Fitting a small helical binder to a bAvd-like protein

The binder covers a helical surface where a patch of leucines is bordered by arginines, threonines and a glutamine. This surface belongs to a bAvd-like domain-containing protein from an unclassified Candidatus Hydrogenedentes organism, and the sequence may represent just one domain.

Target sequence: MNTPEIKNSDVRELRALTAWMEFLAWLLPTTEKFPKKARLTLTNRIDNLALDVAMTLTEGQYSKAPRGHIREANLLLTQLRLLLRLSHTLAFLPHKQYEYASRKIDEVGRMLGAWGKAGEKAEG

The starting binder, 67 residues long: DEEFRELFQEAISLFVQLVEQMTEDEEDLFEVLADKLSQFKEAFENNKLSKEDLQEFIDELEAILSQ

The predicted pose of the binder on its target:
């Protein structure tokens, strides 16, 4: 008998990935609007970092020991923050879009922080 | 004009490499370098850019990456 039993603890980890997928859906069209002649490498790296976060969160969600995935996701978020800041500094990313991206990245970062605390407790 | 774009694209590529090497403790250095690149972009847009100064900046970025 297969019944829906999805509950609060599973929803927490799923919410990090869900939040990121919504952000990704906004980010990819947004970086396509950057002036492409001057910063092709920048746009591609931002998109790839964001996709790598999604992949890392997916792997972590199904891992028995997600500590390494959480650390990698945090590293990727840091790199993404720096490149988005560069994009804003160079005036490729308007202020409101940079503020929105910063808030979404911080939101997911907090979800990963809470997740990491649970993992540290389990290991030790 | 085309040469400036090529140098600017090279600088951006070096910034991408910097991000891959940097730890969180180096974020202040990244911001200083990013502000400097922005100044070169503004100088170019105002027809005040020295290509020699931009090339020197690129050489500085390469030296940092080689550490």
């Amino acid at each position: 008998m297969n019944t829906p039993e999805i509950k609060n603890s599973d929803v927490r980890e799923l919410r990090a990935l869900t939040a990121w997928m919504e952000f990704l859906a906004w980010l990819l069209p947004t970086t396509e609007k950057f002036p492409k002649k001057a910063r092709l490498t920048l746009t591609n790296r931002i998109d790839n970092l964001a996709l790598d976060v999604a992949m890392t969160l997916t792997e972590g969600q199904y891992s028995k020991a997600p500590r390494g995935h959480i650390r990698e996701a945090n590293l990727l978020l840091t790199q993404l923050r720096l490149l988005l800041r560069l994009s804003h500094t160079l005036a490729f990313l308007p202020h409101k879009q940079y503020e929105y991206a910063s808030r979404k990245i911080d939101e997911v970062g907090r979800m990963l922080g809470a997740w990491g605390k649970a993992g540290e407790k389990a290991e030790g | 004009d085309e040469e400036f774009r090529e140098l600017f694209q090279e600088a951006i590529s070096l910034f991408v490499q910097l991000v891959e090497q940097m730890t969180e403790d180096e974020e202040d250095l990244f911001e200083v370098l990013a502000d400097k690149l922005s100044q070169f972009k503004e100088a170019f847009e105002n027809n005040k850019l020295s290509k020699e100064d931009l090339q020197e900046f690129i050489d500085e970025l390469e030296a940092i990456l080689s550490q």

All structures here are models, and their effects on binding are computed, not measured. Each step alters the baseline, meaning the best design so far.

1. Do p.Val19His, p.Glu20Trp, p.Phe30Trp and p.Glu31Gln together reduce the binder's affinity? Yes, the predicted drop is large. In the baseline, Val19 and Phe30 meet the target's central leucines, while Glu20 and Glu31 form salt bridges with its Arg45 and Arg85. The variant adds bulk and removes both acids. It has no reliable docked position, and no single change can be blamed.

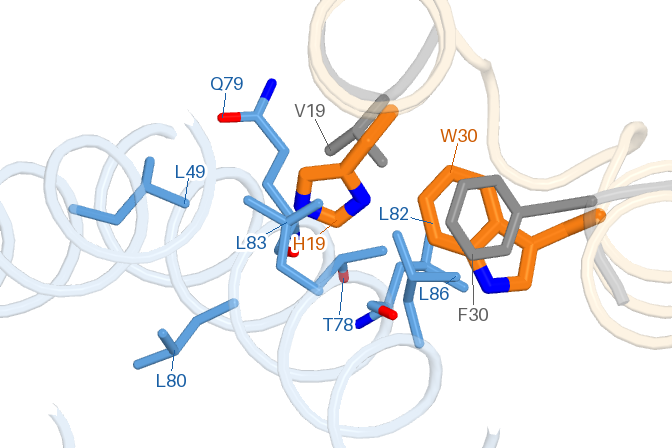
Binder changes p.Val19His and p.Phe30Trp laid onto the earlier pose, with old side chains gray, new ones orange and target residues, including Gln79, Leu82 and Leu86, blue. These views use one predicted model apiece and draw its polar contacts as dashes; the text counts only contacts that most of the models share.

2. How do p.Ile12Thr, p.Val19Ile, p.Phe30His and p.Glu31Arg affect binding? Very unfavourably, the model says, and again it cannot place the binder with confidence. Two side chains facing target leucines become polar, and an arginine replaces the acid paired with the target's Arg85. Either could plausibly hurt.

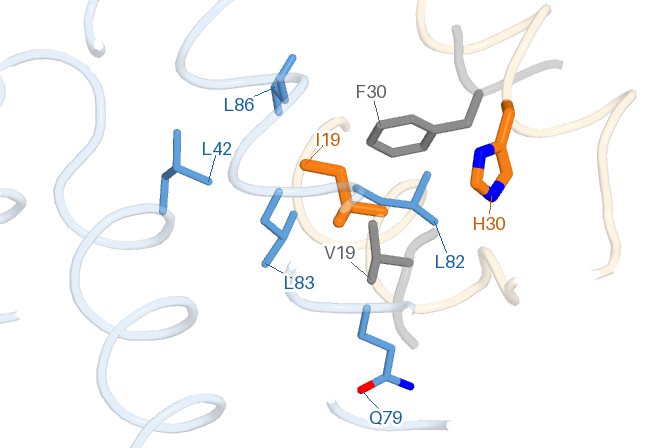
Binder changes p.Val19Ile and p.Phe30His laid onto the earlier pose, near target Gln79, Leu82, Leu83 and Leu86.

3. True or false: p.Ile12Val makes a weaker binder. True, it is predicted to be much weaker. On the first helix, Ile12 rests against the target's Leu42 and Leu90, whereas valine meets Thr41 instead. One carbon shorter, it probably fills this hydrophobic spot less well.

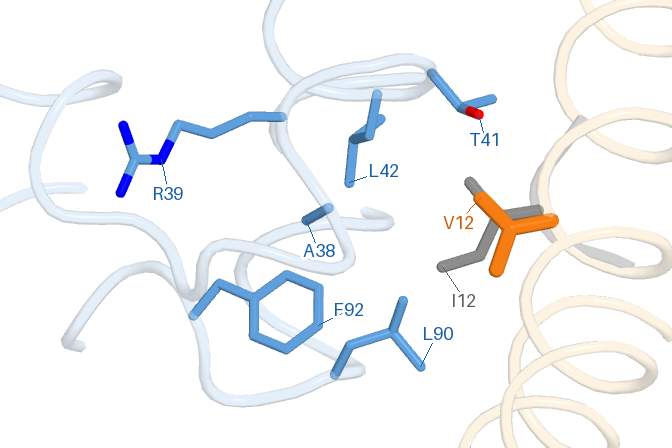
Binder change p.Ile12Val near target Thr41, Leu42 and Leu90.

4. Does pairing p.Val19Leu with p.Ser38Asp lower affinity? Yes, sharply in the prediction. Leu19 keeps valine's partners and adds a backbone hydrogen bond to target Gln79. Position 38 trades a hydrogen bond to the backbone of target Thr89 for a salt bridge with Arg85. However, the binder shifts, and its second helix loses contacts with target Leu82, Leu86 and Leu90, which may outweigh the gains.

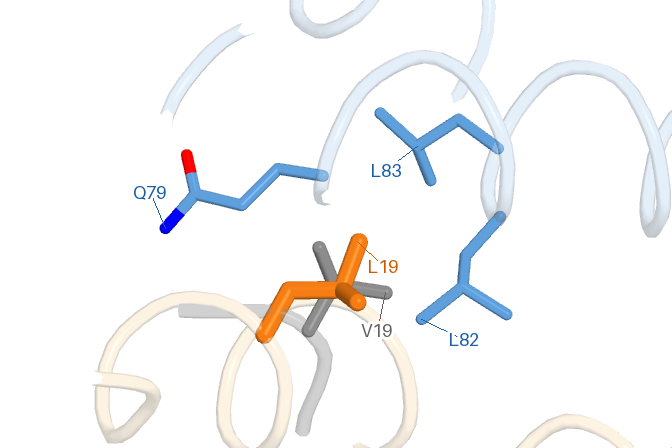
Binder change p.Val19Leu beside target Gln79, Leu82 and Leu83.

5. What is the effect of p.Glu42Lys? Favourable: predicted binding improves, and the change joins the baseline. Neither side chain at this second-helix position touches the target steadily, and the binder's Lys41 even loses its hold on target Leu90. The contacts do not explain the gain.

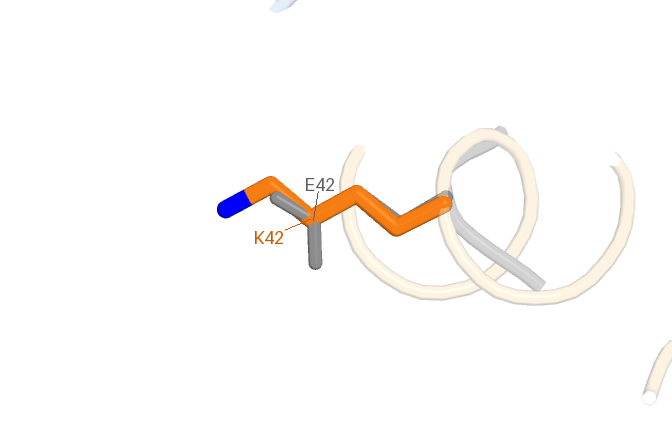
Binder change p.Glu42Lys, with no target residue near enough to draw.

6. True or false: p.Ala34Leu weakens the binder. True, and the computed loss is large. Ala34, on the second helix, only grazes target Leu86 and Thr89, while leucine lies against Leu82. A hydrophobic contact should suit this patch, so perhaps the bulk fits poorly among its present neighbours.

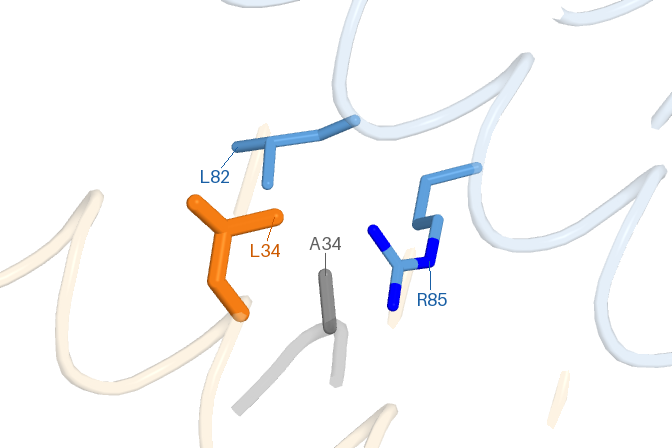
Binder change p.Ala34Leu near target Leu82 and Arg85, with the old binder laid onto the new pose.

7. Do p.Glu20His and p.Phe30Ala reduce affinity? Yes, greatly by prediction, and no dependable pose emerges. The pair removes both the acid that meets target Arg45 and the ring that covers target Leu82 and Leu86. Their separate costs are unknown.

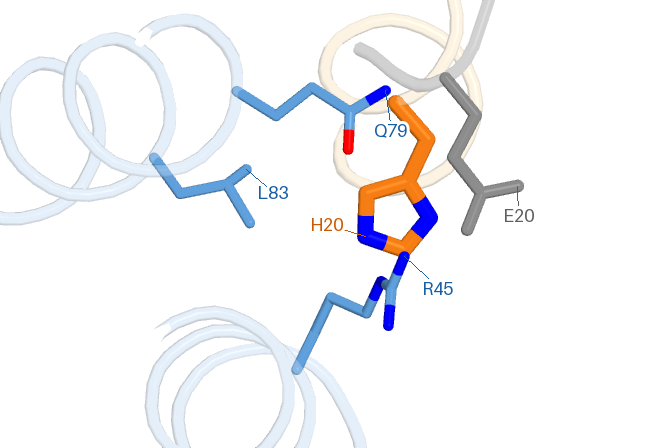
Binder change p.Glu20His laid onto the earlier pose, near target Arg45, Gln79 and Leu83.

8. How does binding respond to p.Glu27Val with p.Ser50Asp? Unfavourably: modelled binding suffers. Valine touches target Leu82 just as glutamate did, and loop position 50 has no steady partner either way. Elsewhere, binder Arg5 comes close to target Lys37, so repulsion between like charges may contribute.

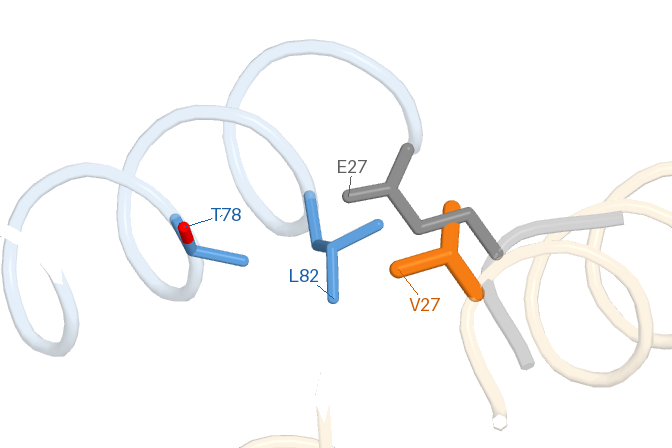
Binder change p.Glu27Val beside target Thr78 and Leu82.

9. True or false: p.Ser38Val loosens the binder's grip. True, with a large predicted loss. Valine still touches target Thr89, but it lacks the hydroxyl with which serine can hydrogen-bond to that residue's backbone. The bond disappears, as it does in step 4, suggesting that it matters.

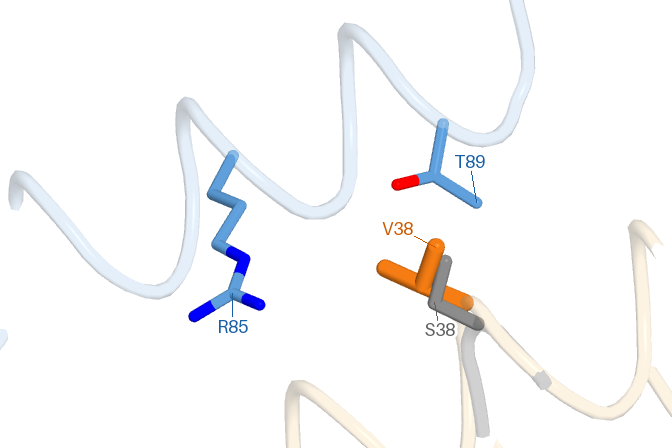
Binder change p.Ser38Val near target Arg85 and Thr89, with the old binder laid onto the new pose.

10. Does p.Leu49Ala cost affinity? Yes, a great deal in the model. This loop position makes no steady target contact before or after. Binder Phe8 leaves target Phe92 while binder Lys41 regains target Leu90, which hardly explains the result. Leucine may help support the binder's own fold.

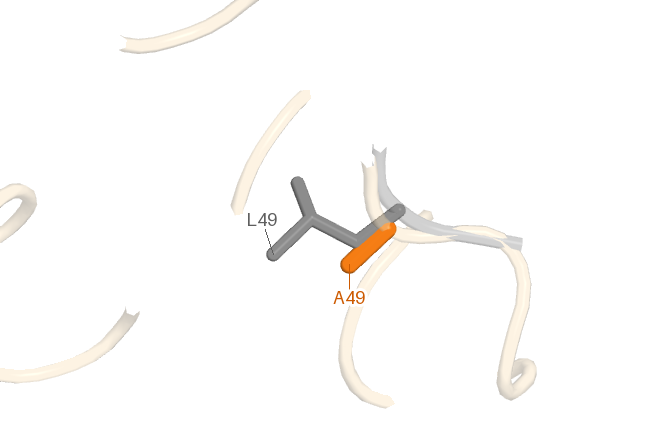
Binder change p.Leu49Ala, with the old binder laid onto the new pose and no target residue within drawing range.

11. What does p.Glu24Asp do to binding? Predicted binding suffers badly. Glu24, in the loop after the first helix, has no steady partner, whereas aspartate forms a salt bridge with target Arg71. Meanwhile, binder Phe8 loses target Leu90 and Phe92. The gain at one end may come at the expense of the other.

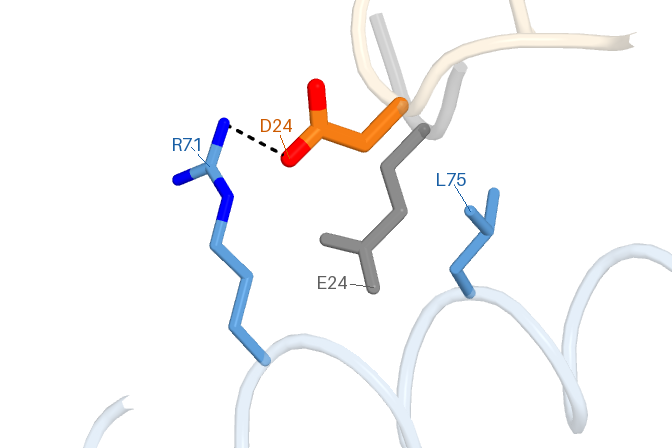
Binder change p.Glu24Asp near target Arg71 and Leu75, with the old binder laid onto the new pose.

12. True or false: p.Val16Ile with p.Glu20His gives a weaker binder. True, a far weaker one by prediction. Ile16 keeps valine's contact with target Arg45 and adds Thr41, but His20 only brushes target Arg45 and Gln79. The salt bridge to Arg45 is gone, apparently with little to replace it.

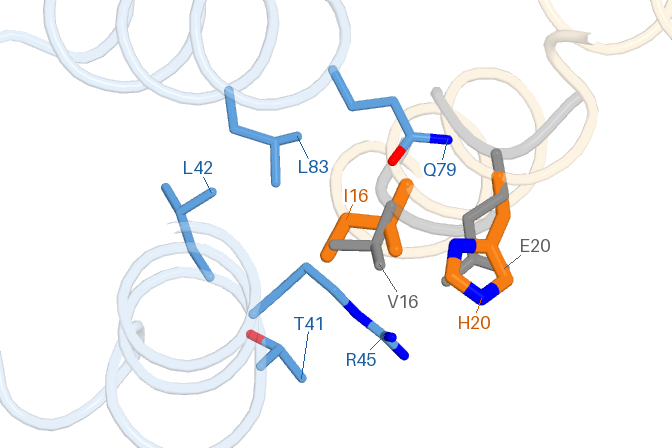
Binder changes p.Val16Ile and p.Glu20His near target Thr41, Arg45 and Gln79.

13. Do p.Ile12Val and p.Asp28Glu reduce affinity? Yes, the model expects a drop. Position 28 has no steady contact with either acid. Ile12 now sits against target Thr41 and Leu42, which valine scarcely reaches, echoing step 3.

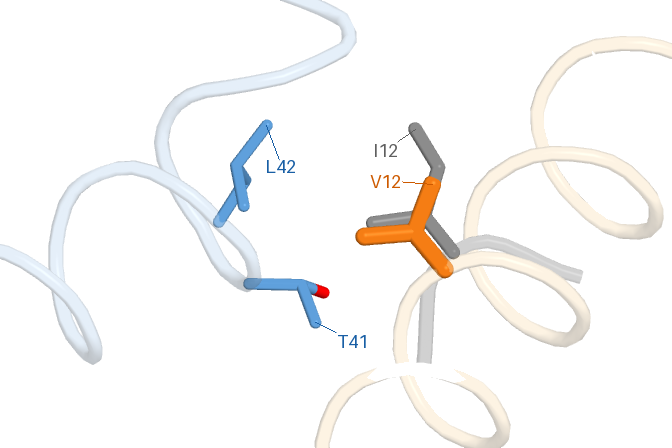
Binder change p.Ile12Val beside target Thr41 and Leu42.

14. What happens when p.Val16Ile, p.Glu20His, p.Glu27Val and p.Ala34Leu come together? Predicted binding improves, and all four enter the baseline. Ile16 now reaches target Leu42 and Leu86 as well as Arg45, and His20 exchanges the salt bridge for a backbone hydrogen bond to target Gln79. Val27 moves from target Leu82 to Thr78, Leu34 settles against target Arg85 and Leu86, and binder Asp35 pairs with that arginine. Each change has appeared in a losing variant, so the gain probably depends on their fitting together.

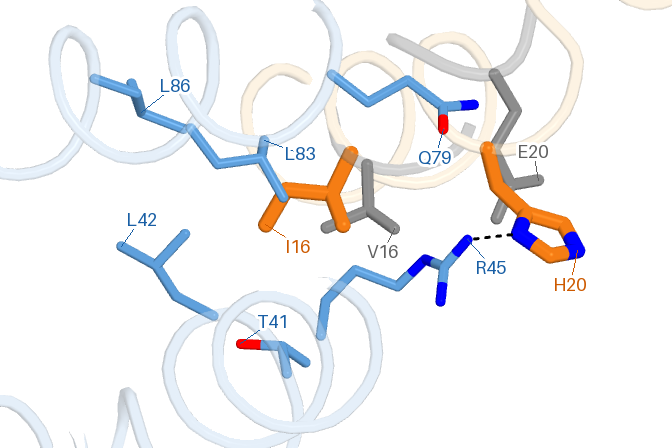
Binder changes p.Val16Ile and p.Glu20His near target Leu42, Arg45, Gln79 and Leu86.

15. True or false: p.Leu37Trp weakens binding. True, the predicted penalty is large. Leu37, on the second helix, just skims target Leu86, while tryptophan presses on both Leu86 and Leu90. But binder Ile16, His20 and Val27 lose their new contacts with target Leu86, Gln79 and Thr78, respectively. The big ring seems to disturb the wider fit.

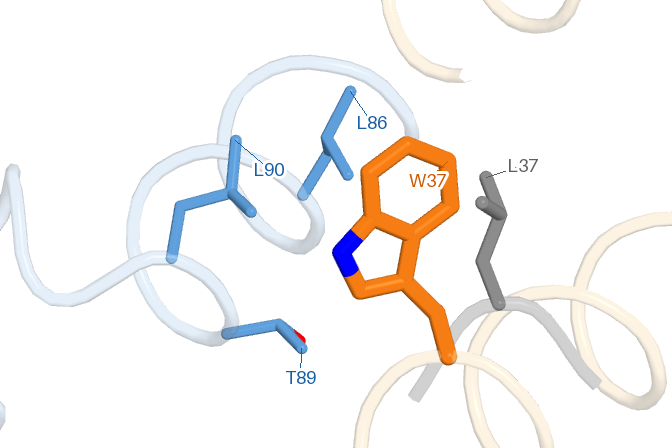
Binder change p.Leu37Trp near target Leu86, Thr89 and Leu90.

16. Do p.Gln17Glu and p.Glu26Gln reduce affinity? No, they are predicted to raise it, and both are kept. Neither original residue has a steady target partner, nor does Gln26 in the loop. Glu17 lightly touches target Arg45, and binder Leu34 adds target Leu82. An acid near that arginine may help, though no salt bridge appears and neither change is tested alone.

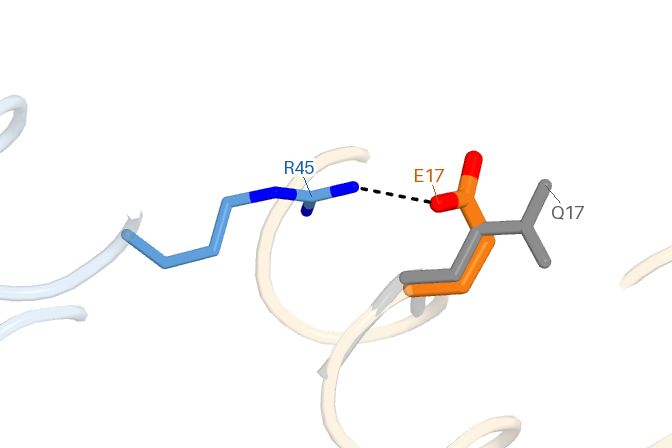
Binder change p.Gln17Glu near target Arg45.

The design from step 16 is the best overall, with a confidently modelled interface and far better predicted binding than the start. It carries p.Val16Ile, p.Gln17Glu, p.Glu20His, p.Glu26Gln, p.Glu27Val, p.Ala34Leu and p.Glu42Lys.

Final sequence: DEEFRELFQEAISLFIELVHQMTEDQVDLFEVLLDKLSQFKKAFENNKLSKEDLQEFIDELEAILSQ

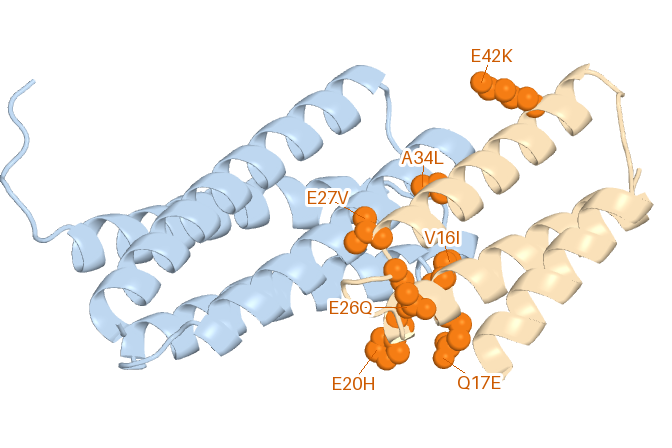
The whole final complex, with the target pale blue, the binder pale orange and side chains that differ from the start as orange spheres.

What does this target want? The predictions favour hydrophobic side chains over its leucines. On the binder's first helix, Phe8 and Ile12 cover target Leu90, Phe15 and Ile16 cover Leu86, and Val19 covers Leu83. Binder Met22, Phe30 and Leu34 gather on target Leu82. The Ile16 and Leu34 substitutions succeed only as part of the set with His20 and Val27.

Around the rim, the models favour an acid at binder position 35 for target Arg85, a serine at 38 to hydrogen-bond with target Thr89, and Lys41 against target Thr89 and Leu90. They argue against shortening the binder's Ile12, Glu24 or Leu49, putting tryptophan at 37, or replacing Ser38 with valine. Every variant that alters Phe30 also fares badly, though always alongside other changes. Above all, the predictions favour an even fit across the patch, since a new salt bridge or a bigger ring can accompany weaker binding when contacts elsewhere slip.